# Reshaping a nanobody surface against a small helical target

The target was a phosphagen kinase C-terminal domain-containing protein from Lactobacillaceae. The stretch used may be only one domain of it.

Target sequence: MVELDNNLSKLAEEIIEYEKKKHLADNDVAFGSQVSVERVHNIKAMTATPTDEEVRALRRFMKNA

The binder was a nanobody, numbered straight along its chain rather than by an antibody scheme.

Starting nanobody: QVQLVETGGGLVQPGGSLKLSCAASGSVSNIILMGWYRQAPGKQRELVATMFSSGRTYSEDSVKGRFTISRDNAKNTVYLQMNSLKPEDTAVYYCNALQLGSGLYDYWGQGTQVTVSS

Here is the predicted structure of the unmutated complex.
Amino acid sequence: MVELDNNLSKLAEEIIEYEKKKHLADNDVAFGSQVSVERVHNIKAMTATPTDEEVRALRRFMKNA
Amino acid sequence: QVQLVETGGGLVQPGGSLKLSCAASGSVSNIILMGWYRQAPGKQRELVATMFSSGRTYSEDSVKGRFTISRDNAKNTVYLQMNSLKPEDTAVYYCNALQLGSGLYDYWGQGTQVTVSS
């Protein structure tokens, strides 16, 4: 059962799409956003809820890169 | 495991059209994204278009307005309608699927050649 809001699944999809578009791996996104690689991986896999700070950091990185 | 089979490639003149198909079979539950990449000789494989199971799509700027990704969920198949083809679209086109299991797993087809030549 998925009780996650649309923001969680949308962020995961944004990260997946960004990595495929830019030929990046989780550690590249983690380095650029300052969110740990474990958190990036778990957010992508929809097994962890990002904090508001993580959402902002990830989106800022993907918007500017 | 997931198997991906691409069909529909071929030789076409500039301005022509092709429709690629990618059928997924095997353990196809929880496929969250299917899409198309292409690789021309001497170049890196590049993303062309994707479709998430949510219906969200993405297409590279170089193909927007010319290529359309669509799907048939009953057949676990995605399509790439390629219109107004140009010589620079010449490449091997690969199907990709992303499956959510204990982690995220990528699967790739063997590729289908698209050649656009006058």

The site lay mostly on helices. E13, I16, E17, K20 and K21 were spaced to share one helical face, H41, K44 and A45 sat nearby, and N6, N7, L8 and H23 lay in loops. It mixed acids, lysines and small greasy patches.

Nothing here was measured: the structures and the rankings both came from a computer model's view of the interface, so whether any of these nanobodies really binds is unknown.

In the starting model, the nanobody's CDR2 faced the target's acids: F52 lay against E13, I16 and E17, S54 hydrogen-bonded to E13, R56 formed a salt bridge with E17, and Y58 covered E17 and K21. From CDR3, N96 and D106 held K20, while L98, L100 and L104 met I16, K44 and A45. Each mutant was compared with the parent sequence, meaning the best design up to that point.

## S to R at position 54, L to R at position 98

The first mutant carried one substitution in CDR2 and one in CDR3. It was expected to be a weaker binder, so the parent sequence stood. In the parent, S54 hydrogen-bonded to the target's E13 and L98 rested against its I16. Neither arginine could be placed with confidence. A charged chain probably suited greasy I16 poorly, but the two changes came together and the loss can't be pinned on either.

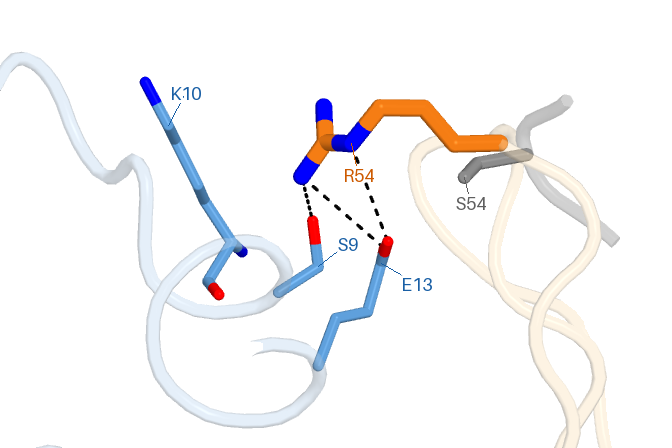
S to R at position 54, with the old side chain in gray, the new one in orange and the target's S9, K10 and E13 in blue. Throughout, dashed lines are the polar contacts of just the one model drawn; the description keeps to bonds found in a majority of the models.

## Y to R at position 58

This substitution sat in CDR2. The mutant was expected to be a weaker binder than the parent sequence, which was kept. Y58 had lain across the target's E17 and K21 and hydrogen-bonded to K21. The model gave R58 no reliable position. The likely cost was the aromatic ring, which arginine doesn't replace.

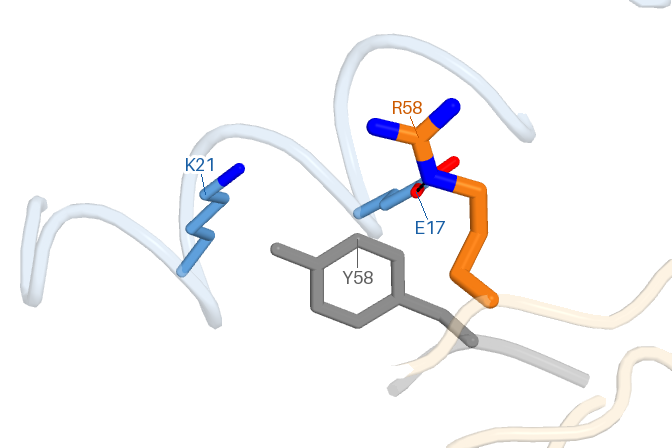
Y to R at position 58, beside the target's E17 and K21.

## L to Y at position 33

In CDR1, this mutant was expected to bind about as well as the parent sequence, which stayed in place. L33 had touched the target's K20. Y33 kept that contact and added I16, and the binder's L98 now reached K20 as well. The extra contacts brought no predicted gain, and nothing in them says why.

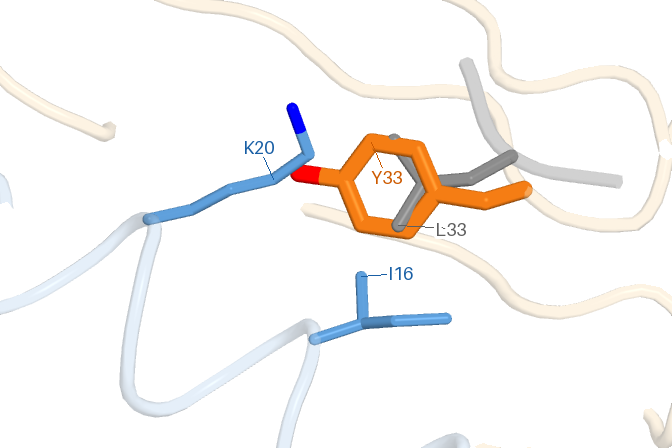
L to Y at position 33, with the target's I16 and K20.

## D to G at position 106

Here a CDR3 acid was removed, and the mutant was expected to be a weaker binder. The parent sequence was retained. D106 had formed a salt bridge with the target's K20. Glycine has no side chain to carry a charge, so losing that pairing is the natural inference, although the new residue's own placement was uncertain.

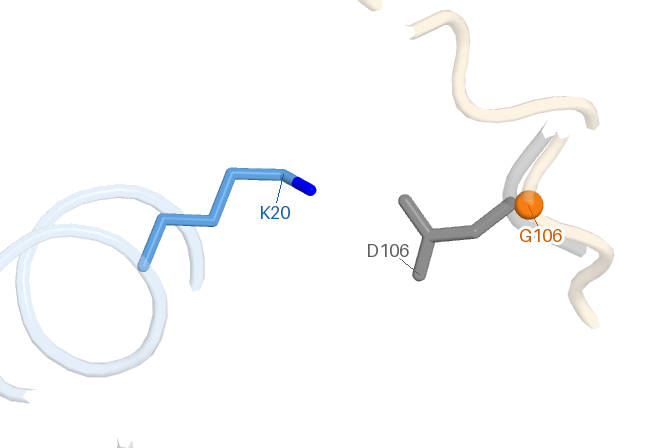
D to G at position 106, laid onto the earlier design's pose, with the target's K20.

## L to R at position 100, D to Q at position 106

Both substitutions were in CDR3. Together they were expected to make a weaker binder, and the parent sequence remained. L100 had met the target's A45, and D106 had paired with K20. Neither replacement was confidently placed. Glutamine is polar but uncharged, so it could not restore the salt bridge. How much of the loss belonged to the arginine was left open.

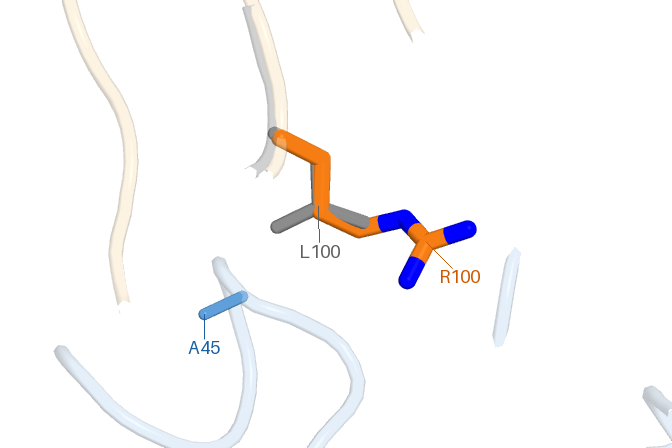
L to R at position 100, laid onto the earlier design's pose, with the target's A45.

## Y to K at position 58

Position 58 came up again, this time with lysine. The mutant was expected to be a weaker binder, and the parent sequence held. The contacts at stake were the same: Y58 against the target's E17 and K21, with a hydrogen bond to K21. K58 had no dependable pose. As with arginine, a flexible charged chain had taken the place of an aromatic ring, and that is the likeliest reason.

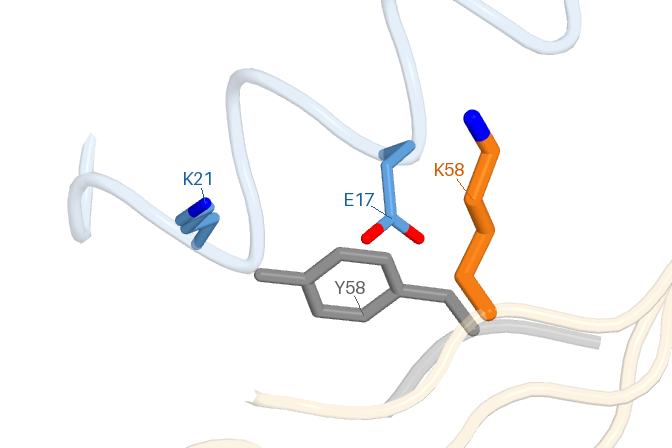
Y to K at position 58, beside the target's E17 and K21.

## F to V at position 52, N to K at position 96

This mutant paired a CDR2 substitution with one in CDR3. It was expected to be a weaker binder, so the parent sequence carried on. F52 had spread over the target's E13, I16 and E17, and N96 had hydrogen-bonded to K20. Neither new side chain was placed with confidence. Valine offers less surface than phenylalanine, and lysine brings a positive charge towards K20. Either could have hurt, and the pair doesn't tell us which did.

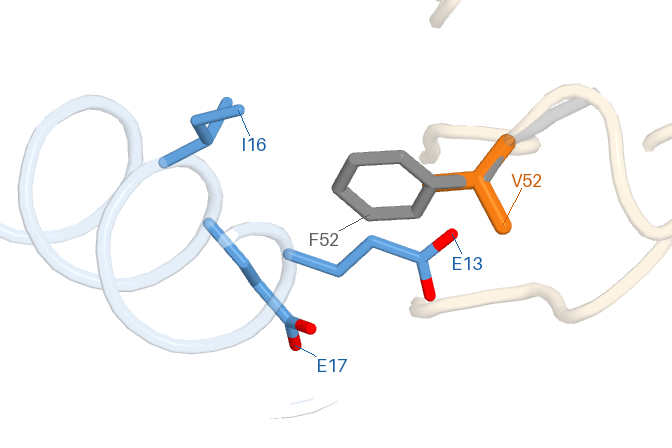
F to V at position 52, laid onto the earlier design's pose, with the target's E13, I16 and E17.

## L to I at position 33

Back in CDR1, isoleucine replaced leucine, and the mutant was expected to be a weaker binder. The parent sequence was unchanged. L33 had rested on the target's K20, while I33 could not be positioned reliably. The two side chains are equally greasy and the same size, differing only in where they branch. The contacts don't explain the result.

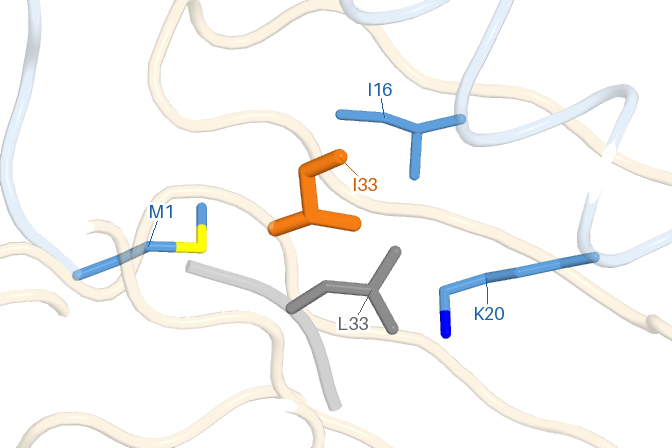
L to I at position 33, with the target's M1, I16 and K20.

## I to H at position 32

One residue earlier in CDR1, histidine replaced isoleucine. This mutant, too, was expected to be a weaker binder, and the parent sequence stayed. I32 had made only slight contact with the target's I16, and H32 had no trustworthy pose. A more polar ring was probably a poor neighbor for that greasy residue.

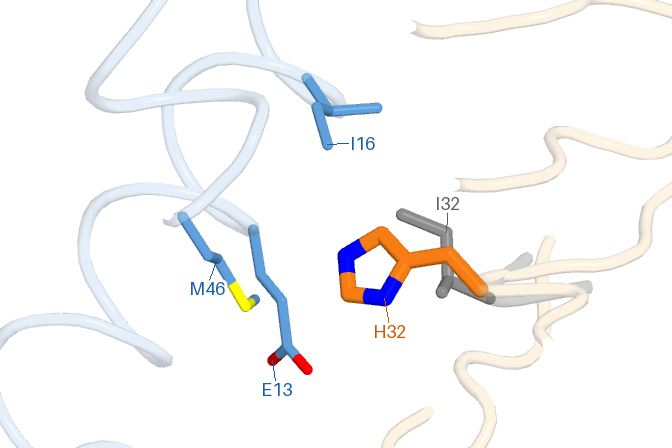
I to H at position 32, with the target's E13, I16 and M46.

## R to S at position 56

In CDR2, a long charged chain gave way to a short polar one. The mutant was expected to bind about as well as the parent sequence, which was therefore kept. R56 had formed a salt bridge with the target's E17. S56 hydrogen-bonded to E13 instead, and the binder's S53 now touched L4. The new polar contact may roughly have paid for the lost charge pairing.

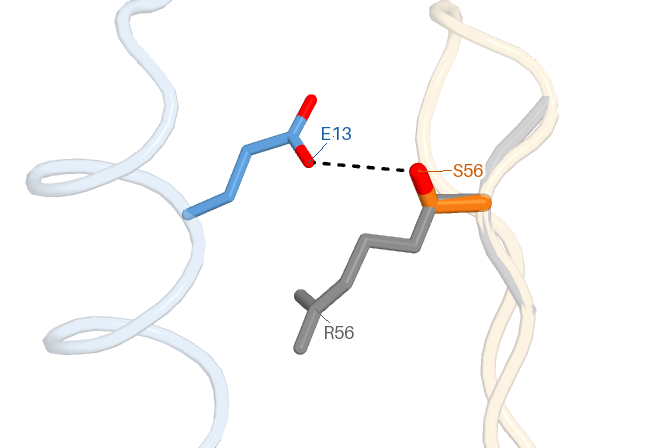
R to S at position 56, with the old binder laid onto the new pose and the target's E13.

## R to T at position 56

Threonine at the same position was expected to make a stronger binder, and this mutant became the new parent sequence. The salt bridge from R56 to the target's E17 was gone, and T56 hydrogen-bonded to E13, just as serine had. The difference was at the binder's T50, which now hydrogen-bonded to E17. With both acids engaged by short polar side chains, the loss of arginine's charge was plausibly covered.

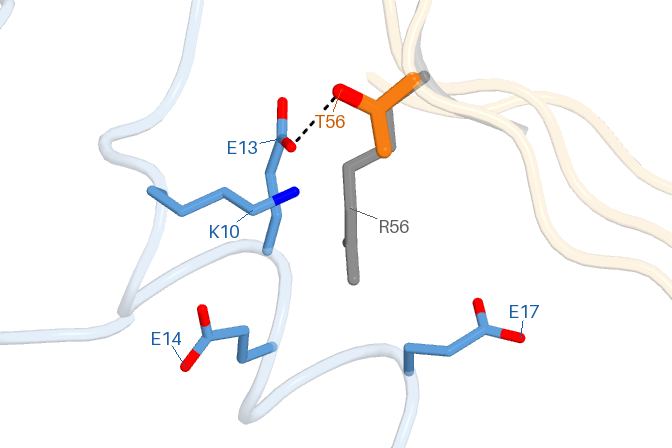
R to T at position 56, with the target's K10, E13, E14 and E17.

## I to V at position 32

This CDR1 substitution, made on the threonine-bearing parent, was expected to give a stronger binder. It was carried forward. I32 now lay against the target's L8, and V32 kept that contact. Around it, the binder's N30 hydrogen-bonded to N6, I31 made a backbone-to-backbone hydrogen bond with M1, and R71 touched M1. Valine stayed greasy while being slightly smaller, which may have let the neighborhood settle differently.

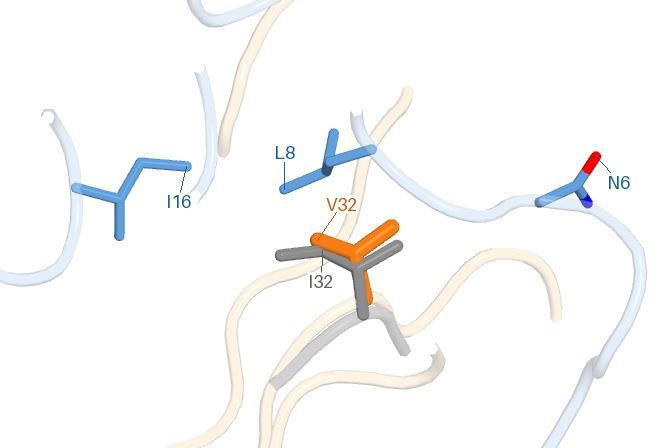
I to V at position 32, with the target's N6, L8 and I16.

## Y to W at position 58, L to F at position 104

One substitution was in CDR2, the other in CDR3. The mutant was expected to be a stronger binder and became the parent sequence. W58 covered the target's E17 and K21, as Y58 had. F104 kept L104's contacts with I16, K44 and A45 and added H41. Contacts from the binder's I31 and V78 to M1 disappeared. Larger aromatic surfaces probably helped, but the two were never tested apart.

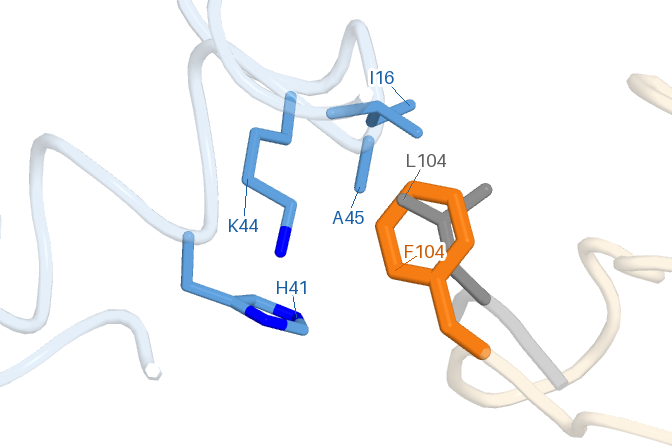
L to F at position 104, with the target's I16, H41, K44 and A45.

## S to Y at position 54

Tyrosine went into CDR2, and the mutant was expected to be a far weaker binder. The parent sequence stood. S54 had hydrogen-bonded to the target's E13 and touched N7, and its backbone had hydrogen-bonded to N7 too. Y54 kept no lasting contact with the target, and the binder's S53 lost its hydrogen bond to N7. The side chain was probably too bulky for a spot that serine filled neatly.

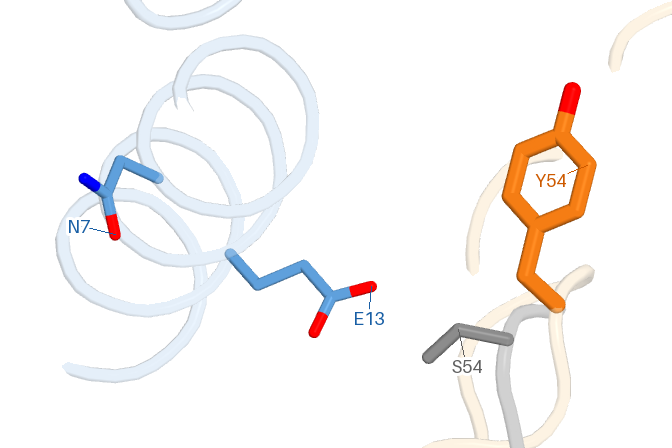
S to Y at position 54, with the target's N7 and E13.

## F to N at position 52, S to Y at position 54

The same tyrosine was now joined by asparagine at position 52. This mutant was also expected to be a far weaker binder, and the parent sequence was kept. F52 had covered the target's L8, E13, I16 and E17, and S54 had held N7 and E13. Neither replacement had a confident pose. Since tyrosine alone had already brought a large predicted loss, the asparagine's share can't be read from this pair.

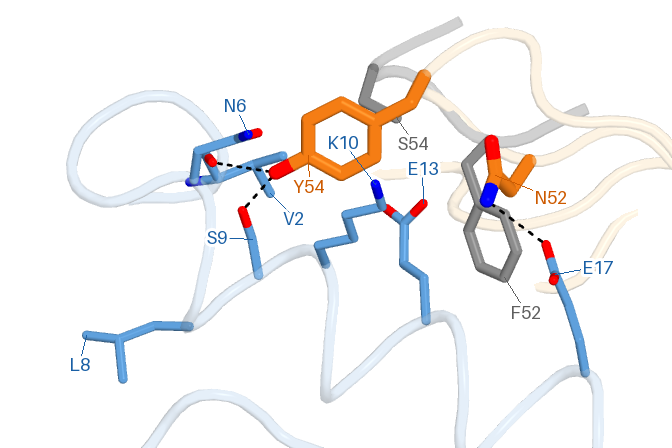
F to N at position 52 and S to Y at position 54, with target residues including L8, E13 and E17.

## L to I at position 100

In CDR3, this mutant was expected to be a weaker binder, and the parent sequence remained. L100 had sat against the target's A45. I100 made only faint contact with L8, K44 and A45, and the binder's F104 lost its hold on I16. New touches from N73 to M1 and from N76 to V2 evidently didn't compensate. The greasiness was the same, so the altered branching is the likelier cause.

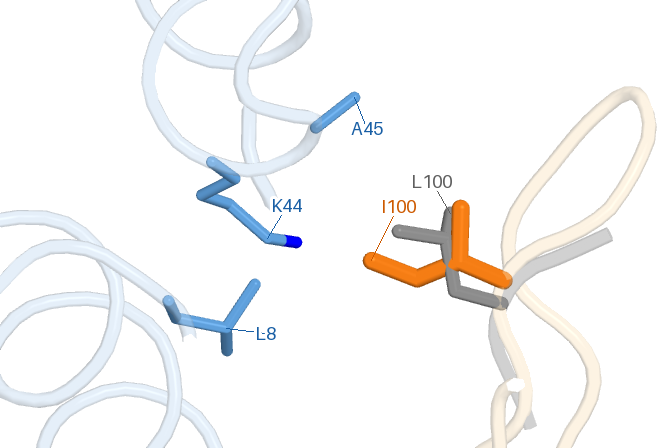
L to I at position 100, with the target's L8, K44 and A45.

## L to A at position 98

Also in CDR3, this substitution was expected to make a far weaker binder, so the parent sequence was retained. L98 had covered the target's I16 and K20. A98 was not confidently placed, and alanine is probably too small to fill the same space.

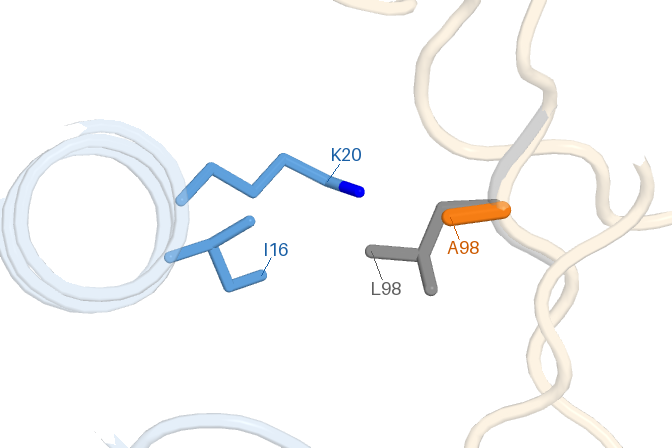
L to A at position 98, laid onto the earlier design's pose, with the target's I16 and K20.

## T to R at position 56, W to Y at position 58

This mutant restored the starting residues at two CDR2 positions. It was expected to be a weaker binder, and the parent sequence was not replaced. T56 had hydrogen-bonded to the target's E13; R56 formed a salt bridge with E13 and lay against it. Y58 covered E17 and K21, just as W58 had. However, the binder's T50 lost its contacts with E17, including a hydrogen bond. That loss may have outweighed the new charge pairing, though the two substitutions can't be separated.

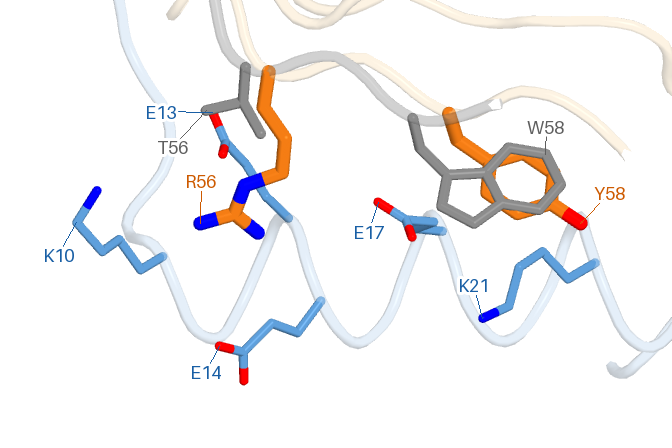
T to R at position 56 and W to Y at position 58, with the target's K10, E13, E14, E17 and K21.

## The best design

The best design was the parent sequence that came out of the W58 and F104 mutant. It differed from the start by V32, T56, W58 and F104, and was expected to be a far stronger binder than the starting nanobody.

Best nanobody: QVQLVETGGGLVQPGGSLKLSCAASGSVSNIVLMGWYRQAPGKQRELVATMFSSGTTWSEDSVKGRFTISRDNAKNTVYLQMNSLKPEDTAVYYCNALQLGSGFYDYWGQGTQVTVSS

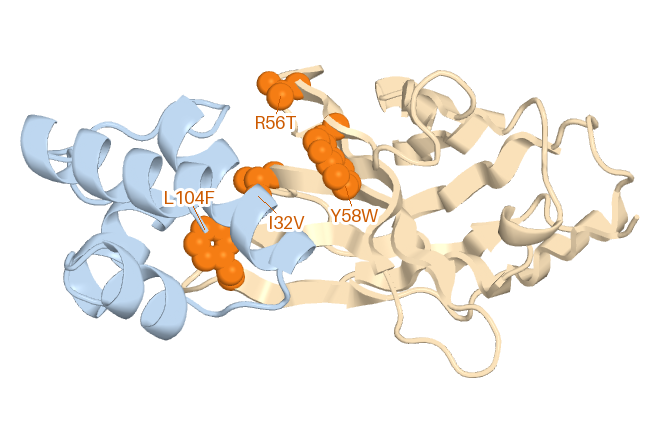
The whole complex, with the target in pale blue, the binder in pale orange and the side chains that differ from the start as orange spheres.

## What this target wants from a binder

The predictions favor short polar side chains in CDR2 facing the target's E13, E17 and N7. Threonine at 56 did better than arginine or serine, with T50 reaching E17 alongside it. Serine at 54 should stay small, since tyrosine there brought a large predicted loss.

Position 58 calls for an aromatic side chain over E17 and K21. Arginine and lysine both fared worse, while tryptophan is favored over tyrosine only with some doubt, because it never changed alone. Phenylalanine at 52 spans the same acids and I16, but its replacements were always tested in company.

CDR3 needs greasy side chains of the right shape against I16, K44 and A45: leucine at 98 and 100, and probably phenylalanine at 104. Alanine at 98 was too little, and even isoleucine at 100 fell short. D106 should keep its negative charge for K20. N96 also reaches K20, though its own importance wasn't isolated.

In CDR1, position 32 favors a compact greasy residue, valine over isoleucine, and disfavors histidine. Position 33 accepted leucine or tyrosine but not isoleucine, for reasons the contacts leave open.

What to avoid, on these predictions, is bulk at 54, a flexible positive chain at 58, and the loss of greasy surface at 98 or of charge at 106.